Mutating a nanobody against a bacterial antitoxin domain

The target was an antitoxin Xre/MbcA/ParS-like toxin-binding domain-containing protein from Pseudomonadota.

Target sequence: MATTGFLHQVISDEGFIAANTLAKVLHITQNDLAEVTGLSRDSVTKSARCKSRSTQARLRDTVEIINRVAEWSGGVGRAFAWFRSQPLPSFGDKTAEDLVKEGRAEAVKAYLARIADGGYA

Starting nanobody, numbered sequentially along the chain: EVQVVESGGGLVQPGGSLRLSCAASGFLRNIDLDYIAWYRQAPGNQHERVAIILSESTTEYPDSVKGRFTISRDNAKNTGYLQMNSLKSEDTAVYYCARYIQYRSSSSLPSYWGQGTQVTVSS

This is the structural model for those sequences.
Amino acid sequence: MATTGFLHQVISDEGFIAANTLAKVLHITQNDLAEVTGLSRDSVTKSARCKSRSTQARLRDTVEIINRVAEWSGGVGRAFAWFRSQPLPSFGDKTAEDLVKEGRAEAVKAYLARIADGGYA
Amino acid sequence: EVQVVESGGGLVQPGGSLRLSCAASGFLRNIDLDYIAWYRQAPGNQHERVAIILSESTTEYPDSVKGRFTISRDNAKNTGYLQMNSLKSEDTAVYYCARYIQYRSSSSLPSYWGQGTQVTVSS
């Protein structure tokens, strides 16, 4: 809906991130989403597996990073392109996608907090 | 078990402000996740999620309240807040706080809802 933002679209009333909805909002397939997040295909496509603690943690990290970048990149589409493609020199030119797959999402979130603070100082 | 209680509702003039609170109590140890969302429902309408906070830096609002409402939390008090500014008559509704709490030992994500607090914006 025109009045509904990214988080409101992808987080259900039960509090889960719906992987099929996230894939649709990002304009990718569920298989592509599994690749982007480093999750198994079953974790993304099967409802019980998608609700598992580890799958939801990975989806949340991905969604939080994309959402944070969307605030200054001009939208979710540009934020997703950044997530997948922008080399981060502070991390040996790994992308945010690479870092999330390695379990280092909190390092990406800390990086984003630092550049937001330093971006105008 | 976890209990959620909203407070801070009341009658306010248009343009006024209110701060709603969402206090959680009960067993609150070994928690991996604790999201907060605020919903509202006016008579005859479907419920509307008006704010969500996943972390201090990860919040979102629909356009209807963006710029006027601010969700926040105080983890030391296990309490979430909804600061509502520049209130309008269309903000009149019962406001509900939802807490989504996942314990380290569990894969389930139960939600805990308060009883609601009435907000009335009228001259």

All structures and outcomes described here were computed predictions, not measurements.

Introduced into the starting binder, D32→F/Q102→D was a large setback for predicted binding. D32 in CDR1 had formed a salt bridge with target R53, and Q102 in CDR3 had rested against the same arginine. The mutant could not be placed reliably on the target. Phenylalanine cannot pair with a charge as aspartate does, but either mutation may have been responsible.

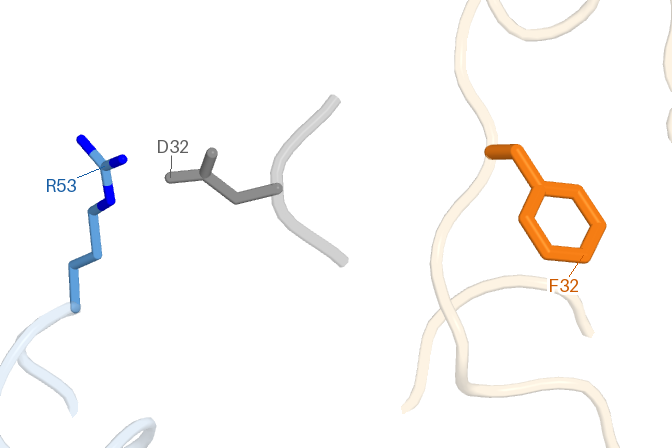
D32→F is overlaid on the earlier design's pose beside target R53, with the old side chain gray, the new one orange and the target blue. Throughout, dashed lines are the polar contacts of just the one model drawn; some don't hold up in repeat predictions, and the text doesn't count them.

Y100→D/R104→Y, both in CDR3, left the modelled hold on the target far looser than that of the starting design. Y100 had lain across target D13, E14 and G15, hydrogen-bonding to the D13 backbone, while the backbone of R104 had bonded to target R53. No dependable pose emerged. An aspartate facing this acidic loop would plausibly be repelled, although it was not tested alone.

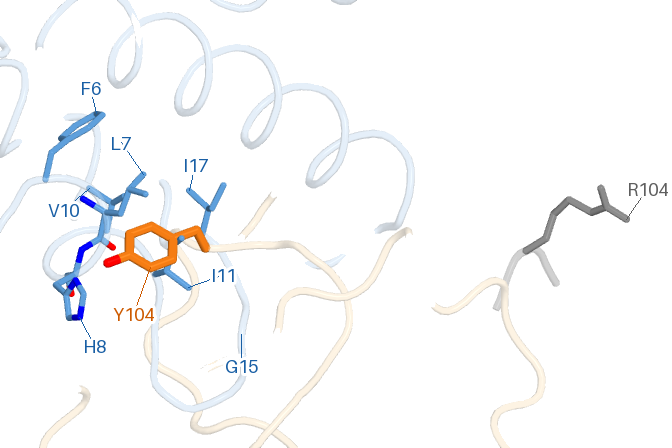
R104→Y is overlaid on the earlier pose, with target residues including L7, H8, I11 and G15.

Grafting T58→V onto the starting design greatly loosened its predicted grip. This CDR2 threonine had touched target E64 and hydrogen-bonded to it. Valine, similar in shape but lacking the hydroxyl, kept only the packing, and the bond from binder S55 to E64 disappeared too. The position therefore seemed to need a polar interaction with the target.

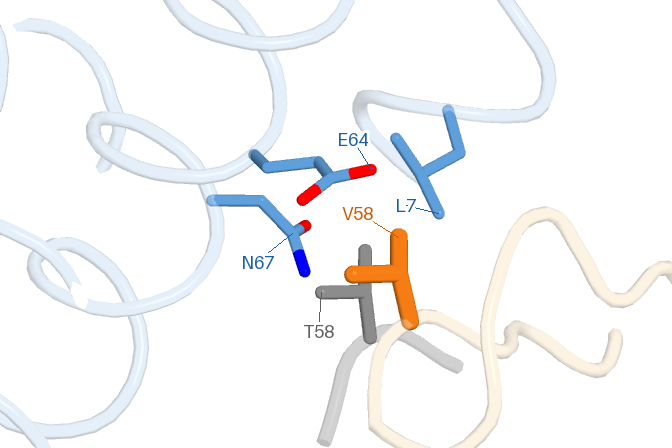
T58→V is shown with target L7, E64 and N67.

In CDR1 of the starting binder, L33→I was a setback for predicted binding. Leucine had leaned on target R60, which isoleucine scarcely reached, and binder S55 again lost its hydrogen bond to target E64. Branching closer to the backbone may have shifted how the neighboring loops sat.

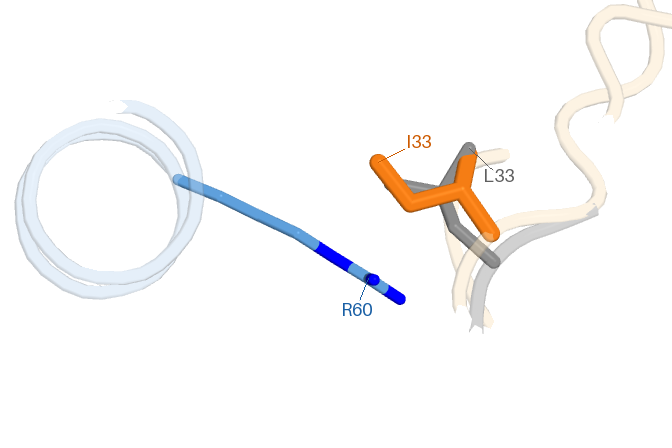
L33→I is shown with target R60.

S55→D/R104→K left the computed hold much looser than at the start. S55 in CDR2 had hydrogen-bonded to target E64, and the R104 backbone to target R53. The mutant had no trustworthy pose to inspect. Replacing a hydrogen-bond donor with a negative charge beside a glutamate was a likely cost, though the lysine could also have contributed.

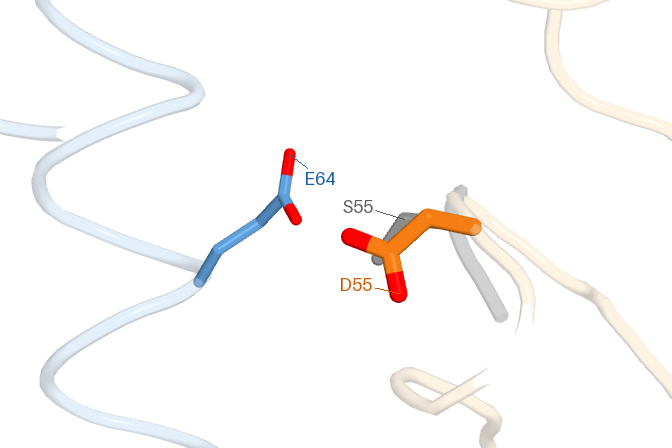
S55→D is overlaid on the earlier pose beside target E64.

Grafting E60→S/S107→D onto the starting design improved its predicted grip. E60 in CDR2 had lain along target G5 to H8, hydrogen-bonding to that stretch, whereas the smaller serine simply rested on L7. In CDR3, S107 had only grazed target K51 and R53, but aspartate packed against S52 and bonded to the R53 backbone. The backbones of binder Y103 and S106 also gained bonds to that arginine, and binder P62 met target H8. Better anchoring of CDR3 may have helped, though neither mutation was isolated. Both were carried forward.

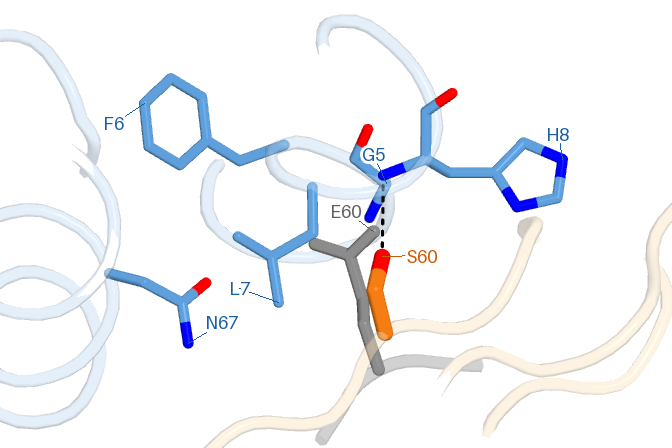
E60→S is shown with target G5, F6, L7, H8 and N67.

Introduced into this new binder, I52→Q was a setback for modelled binding. Like the CDR2 isoleucine it replaced, glutamine lay against target H8, and it added a hydrogen bond to the target L7 backbone. Binder L54, however, lost contact with target E64. The new bond apparently did not repay the cost of putting a polar group at a largely nonpolar contact.

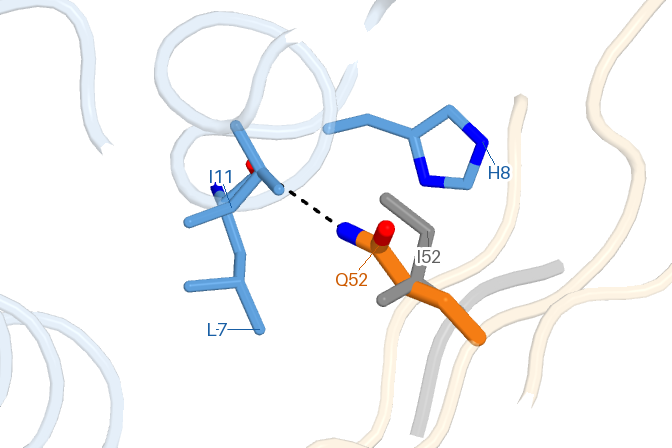
I52→Q is shown with target L7, H8 and I11.

I52→Q/Y100→Q left the predicted hold far looser than that of the best design so far. I52 had touched target H8 and Y100 had covered target D13 to G15, but the mutant's placement was uncertain. Since I52→Q alone had cost less, losing the tyrosine ring probably added to the damage, even with an uncharged replacement.

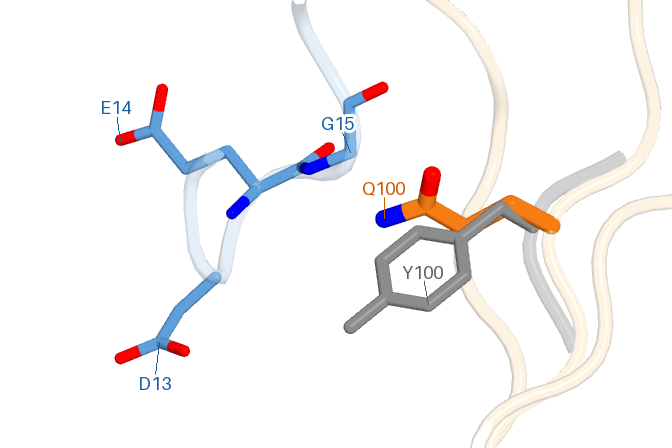
Y100→Q is overlaid on the earlier pose with target D13, E14 and G15.

Adding T58→Y/S60→V to the best design so far sharply loosened its computed grip. T58 had contacted target L7 and hydrogen-bonded to E64, and S60 had also rested on L7. No reliable complex was obtained. The bulkier pair may have crowded CDR2 against the target, but their separate effects remained unknown.

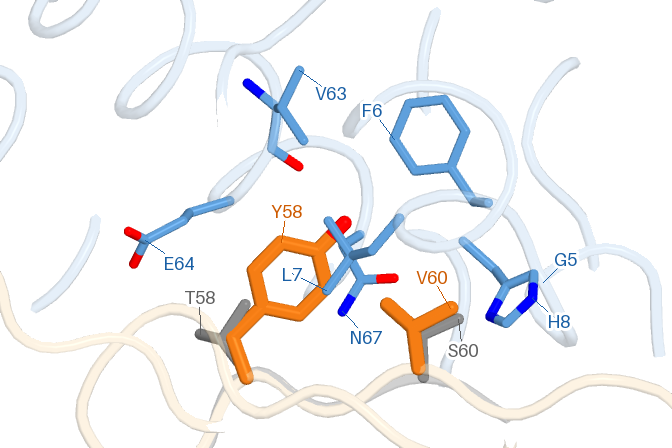
T58→Y/S60→V is overlaid on the earlier pose, with target residues including L7, H8, E64 and N67.

Made in the same binder, T58→D was an improvement for predicted binding. Aspartate gave up threonine's contact with target L7 and its hydrogen bond to target E64, but reached target R68 and formed a salt bridge. Binder D63 also gained contact with target T3. The pairing with arginine seemed to outweigh the like charge of E64, against which the aspartate still lay. The mutation was kept.

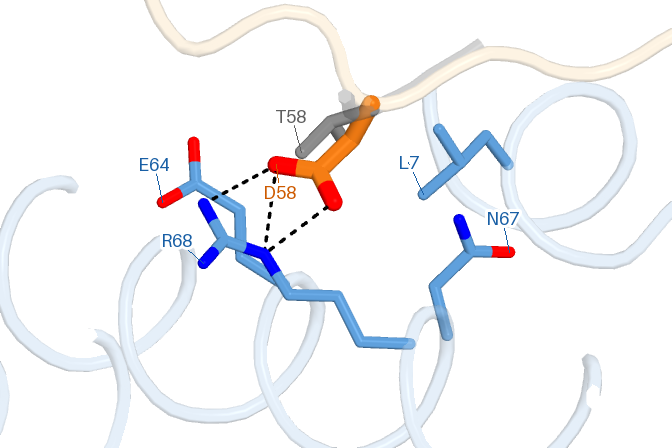
T58→D is shown with target L7, E64, N67 and R68.

E56→W/L109→I left the modelled hold much looser than that of the best design so far. E56 in CDR2 had only brushed target R68, and tryptophan found little to hold on either R68 or E64. In CDR3, L109 had covered target G15 and F16, while isoleucine kept only F16. A large ring without a partner or the poorer fit at G15 could have contributed.

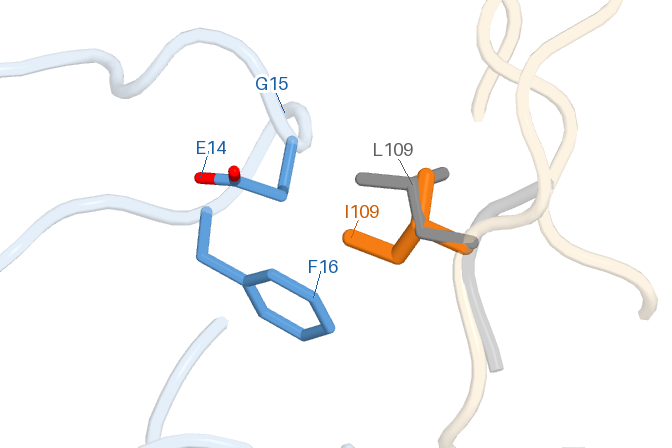
L109→I is shown with target E14, G15 and F16.

Grafting L33→V/T59→A onto the best design so far improved its predicted grip. Locally, both mutations lost contacts: valine hardly reached target R60, on which leucine had rested, and CDR2 position 59 lost its backbone hydrogen bond to target N67. Elsewhere, binder E56 gained a salt bridge with target K109 and binder K66 bonded to the target T3 backbone, while the backbone of binder R49 lost its bond to target H8. This suggested a small resettling of the interface, which could not be assigned to either mutation. Both were retained.

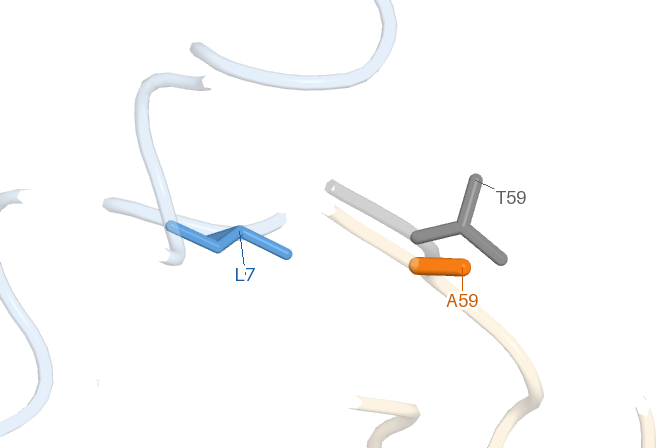
T59→A is shown with target L7.

Introduced into that binder, E56→D/A59→T was a large setback for computed binding. Aspartate preserved the salt bridges that E56 now made with target R68 and K109, and threonine, like alanine, only skimmed the target. Binder S60 lost its bond to target L7, and binder D63 and K66 lost contacts with target A2 and T3, although binder Y35 and R49 gained others. These mixed changes did not clearly explain so large a drop.

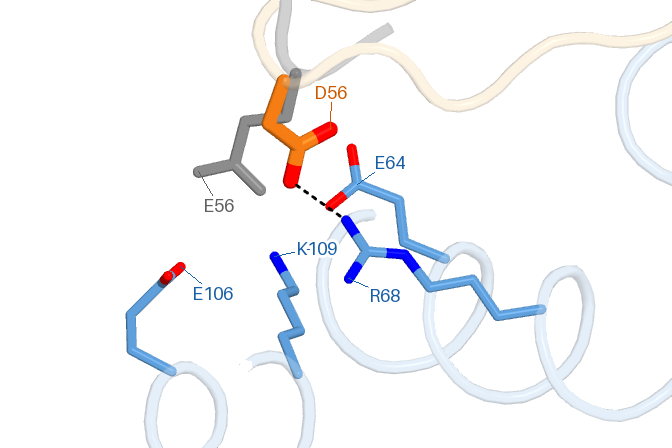
E56→D is shown with target E64, R68, E106 and K109.

E56→S left the predicted hold about as it was in the best design so far. Serine surrendered the salt bridges with target R68 and K109, but removed a negative charge near target E64 and E106 and hydrogen-bonded to E64. Binder Y35 and the R104 backbone gained bonds to target R60 and R53, respectively. Gains and losses apparently balanced, and E56 stayed.

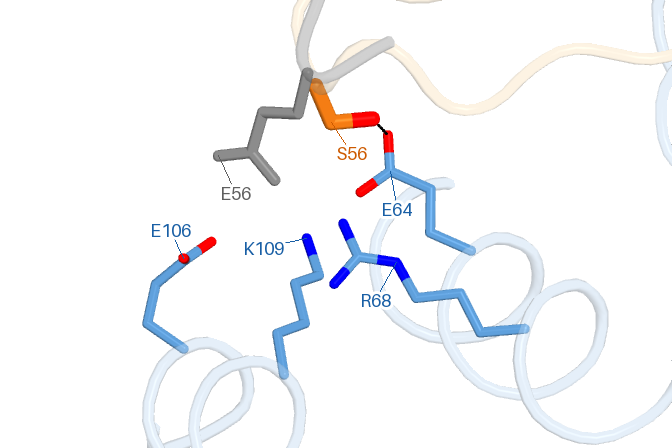
E56→S is shown with target E64, R68, E106 and K109.

Grafting R29→S/D58→S onto the best design so far loosened its modelled grip. CDR1 position 29 made no lasting contact with either side chain. At position 58, serine lost the salt bridge with target R68 and only grazed the surface, while binder K66 and D107 lost contacts with target T3 and S52. The missing salt bridge was the likelier cause, though the mutations were not separated.

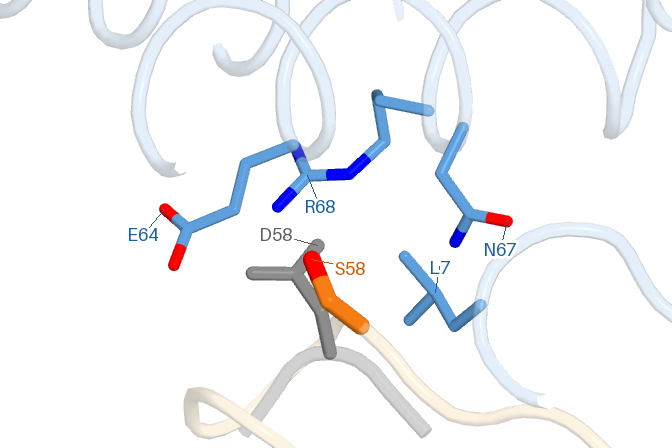
D58→S is shown with target L7, E64, N67 and R68.

The best design overall carried L33→V/T58→D/T59→A/E60→S/S107→D and was predicted to bind far better than the start, with a confidently modelled interface.

Final sequence: EVQVVESGGGLVQPGGSLRLSCAASGFLRNIDVDYIAWYRQAPGNQHERVAIILSESDASYPDSVKGRFTISRDNAKNTGYLQMNSLKSEDTAVYYCARYIQYRSSDSLPSYWGQGTQVTVSS

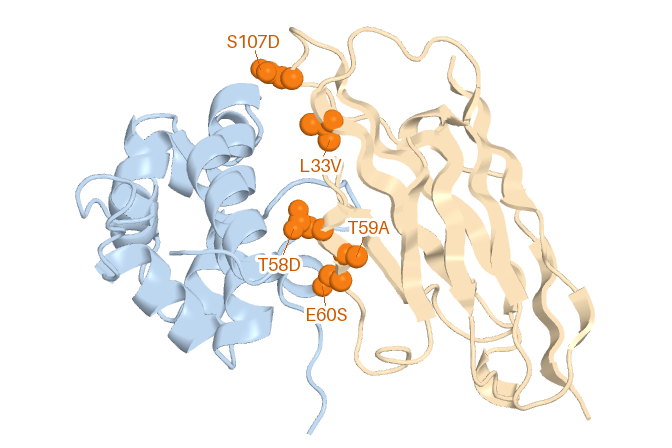
The final complex is shown with the target pale blue, the binder pale orange and the side chains that differ from the start as orange spheres.

Against this target, the predictions favored an aspartate at binder position 58 to pair with target R68, the only gain traced to a single mutation. They also favored keeping the aromatic Y100 over target D13 to G15 and the nonpolar I52 near target H8 and I11. The preferred model held target R53 through the acidic binder residues D32 and D107 and the CDR3 backbone, and fitted a small polar S60 against target L7 and H8. Support for these three side chains, as for the small V33 and A59, came only from paired mutations.

In the same model, binder L54 and L109 supplied nonpolar packing, framework Y39 bonded to target D13, and framework R49 bonded to the target backbone at H8, I11 and S12. Binder position 56 accepted either glutamate or serine. The predictions argued against valine at 58, isoleucine at 33 and glutamine at 52 and, less directly, against bulky aromatics at 32, 56 or 58 and acidic side chains at 55 or 100, where they would face the target's own negative charges.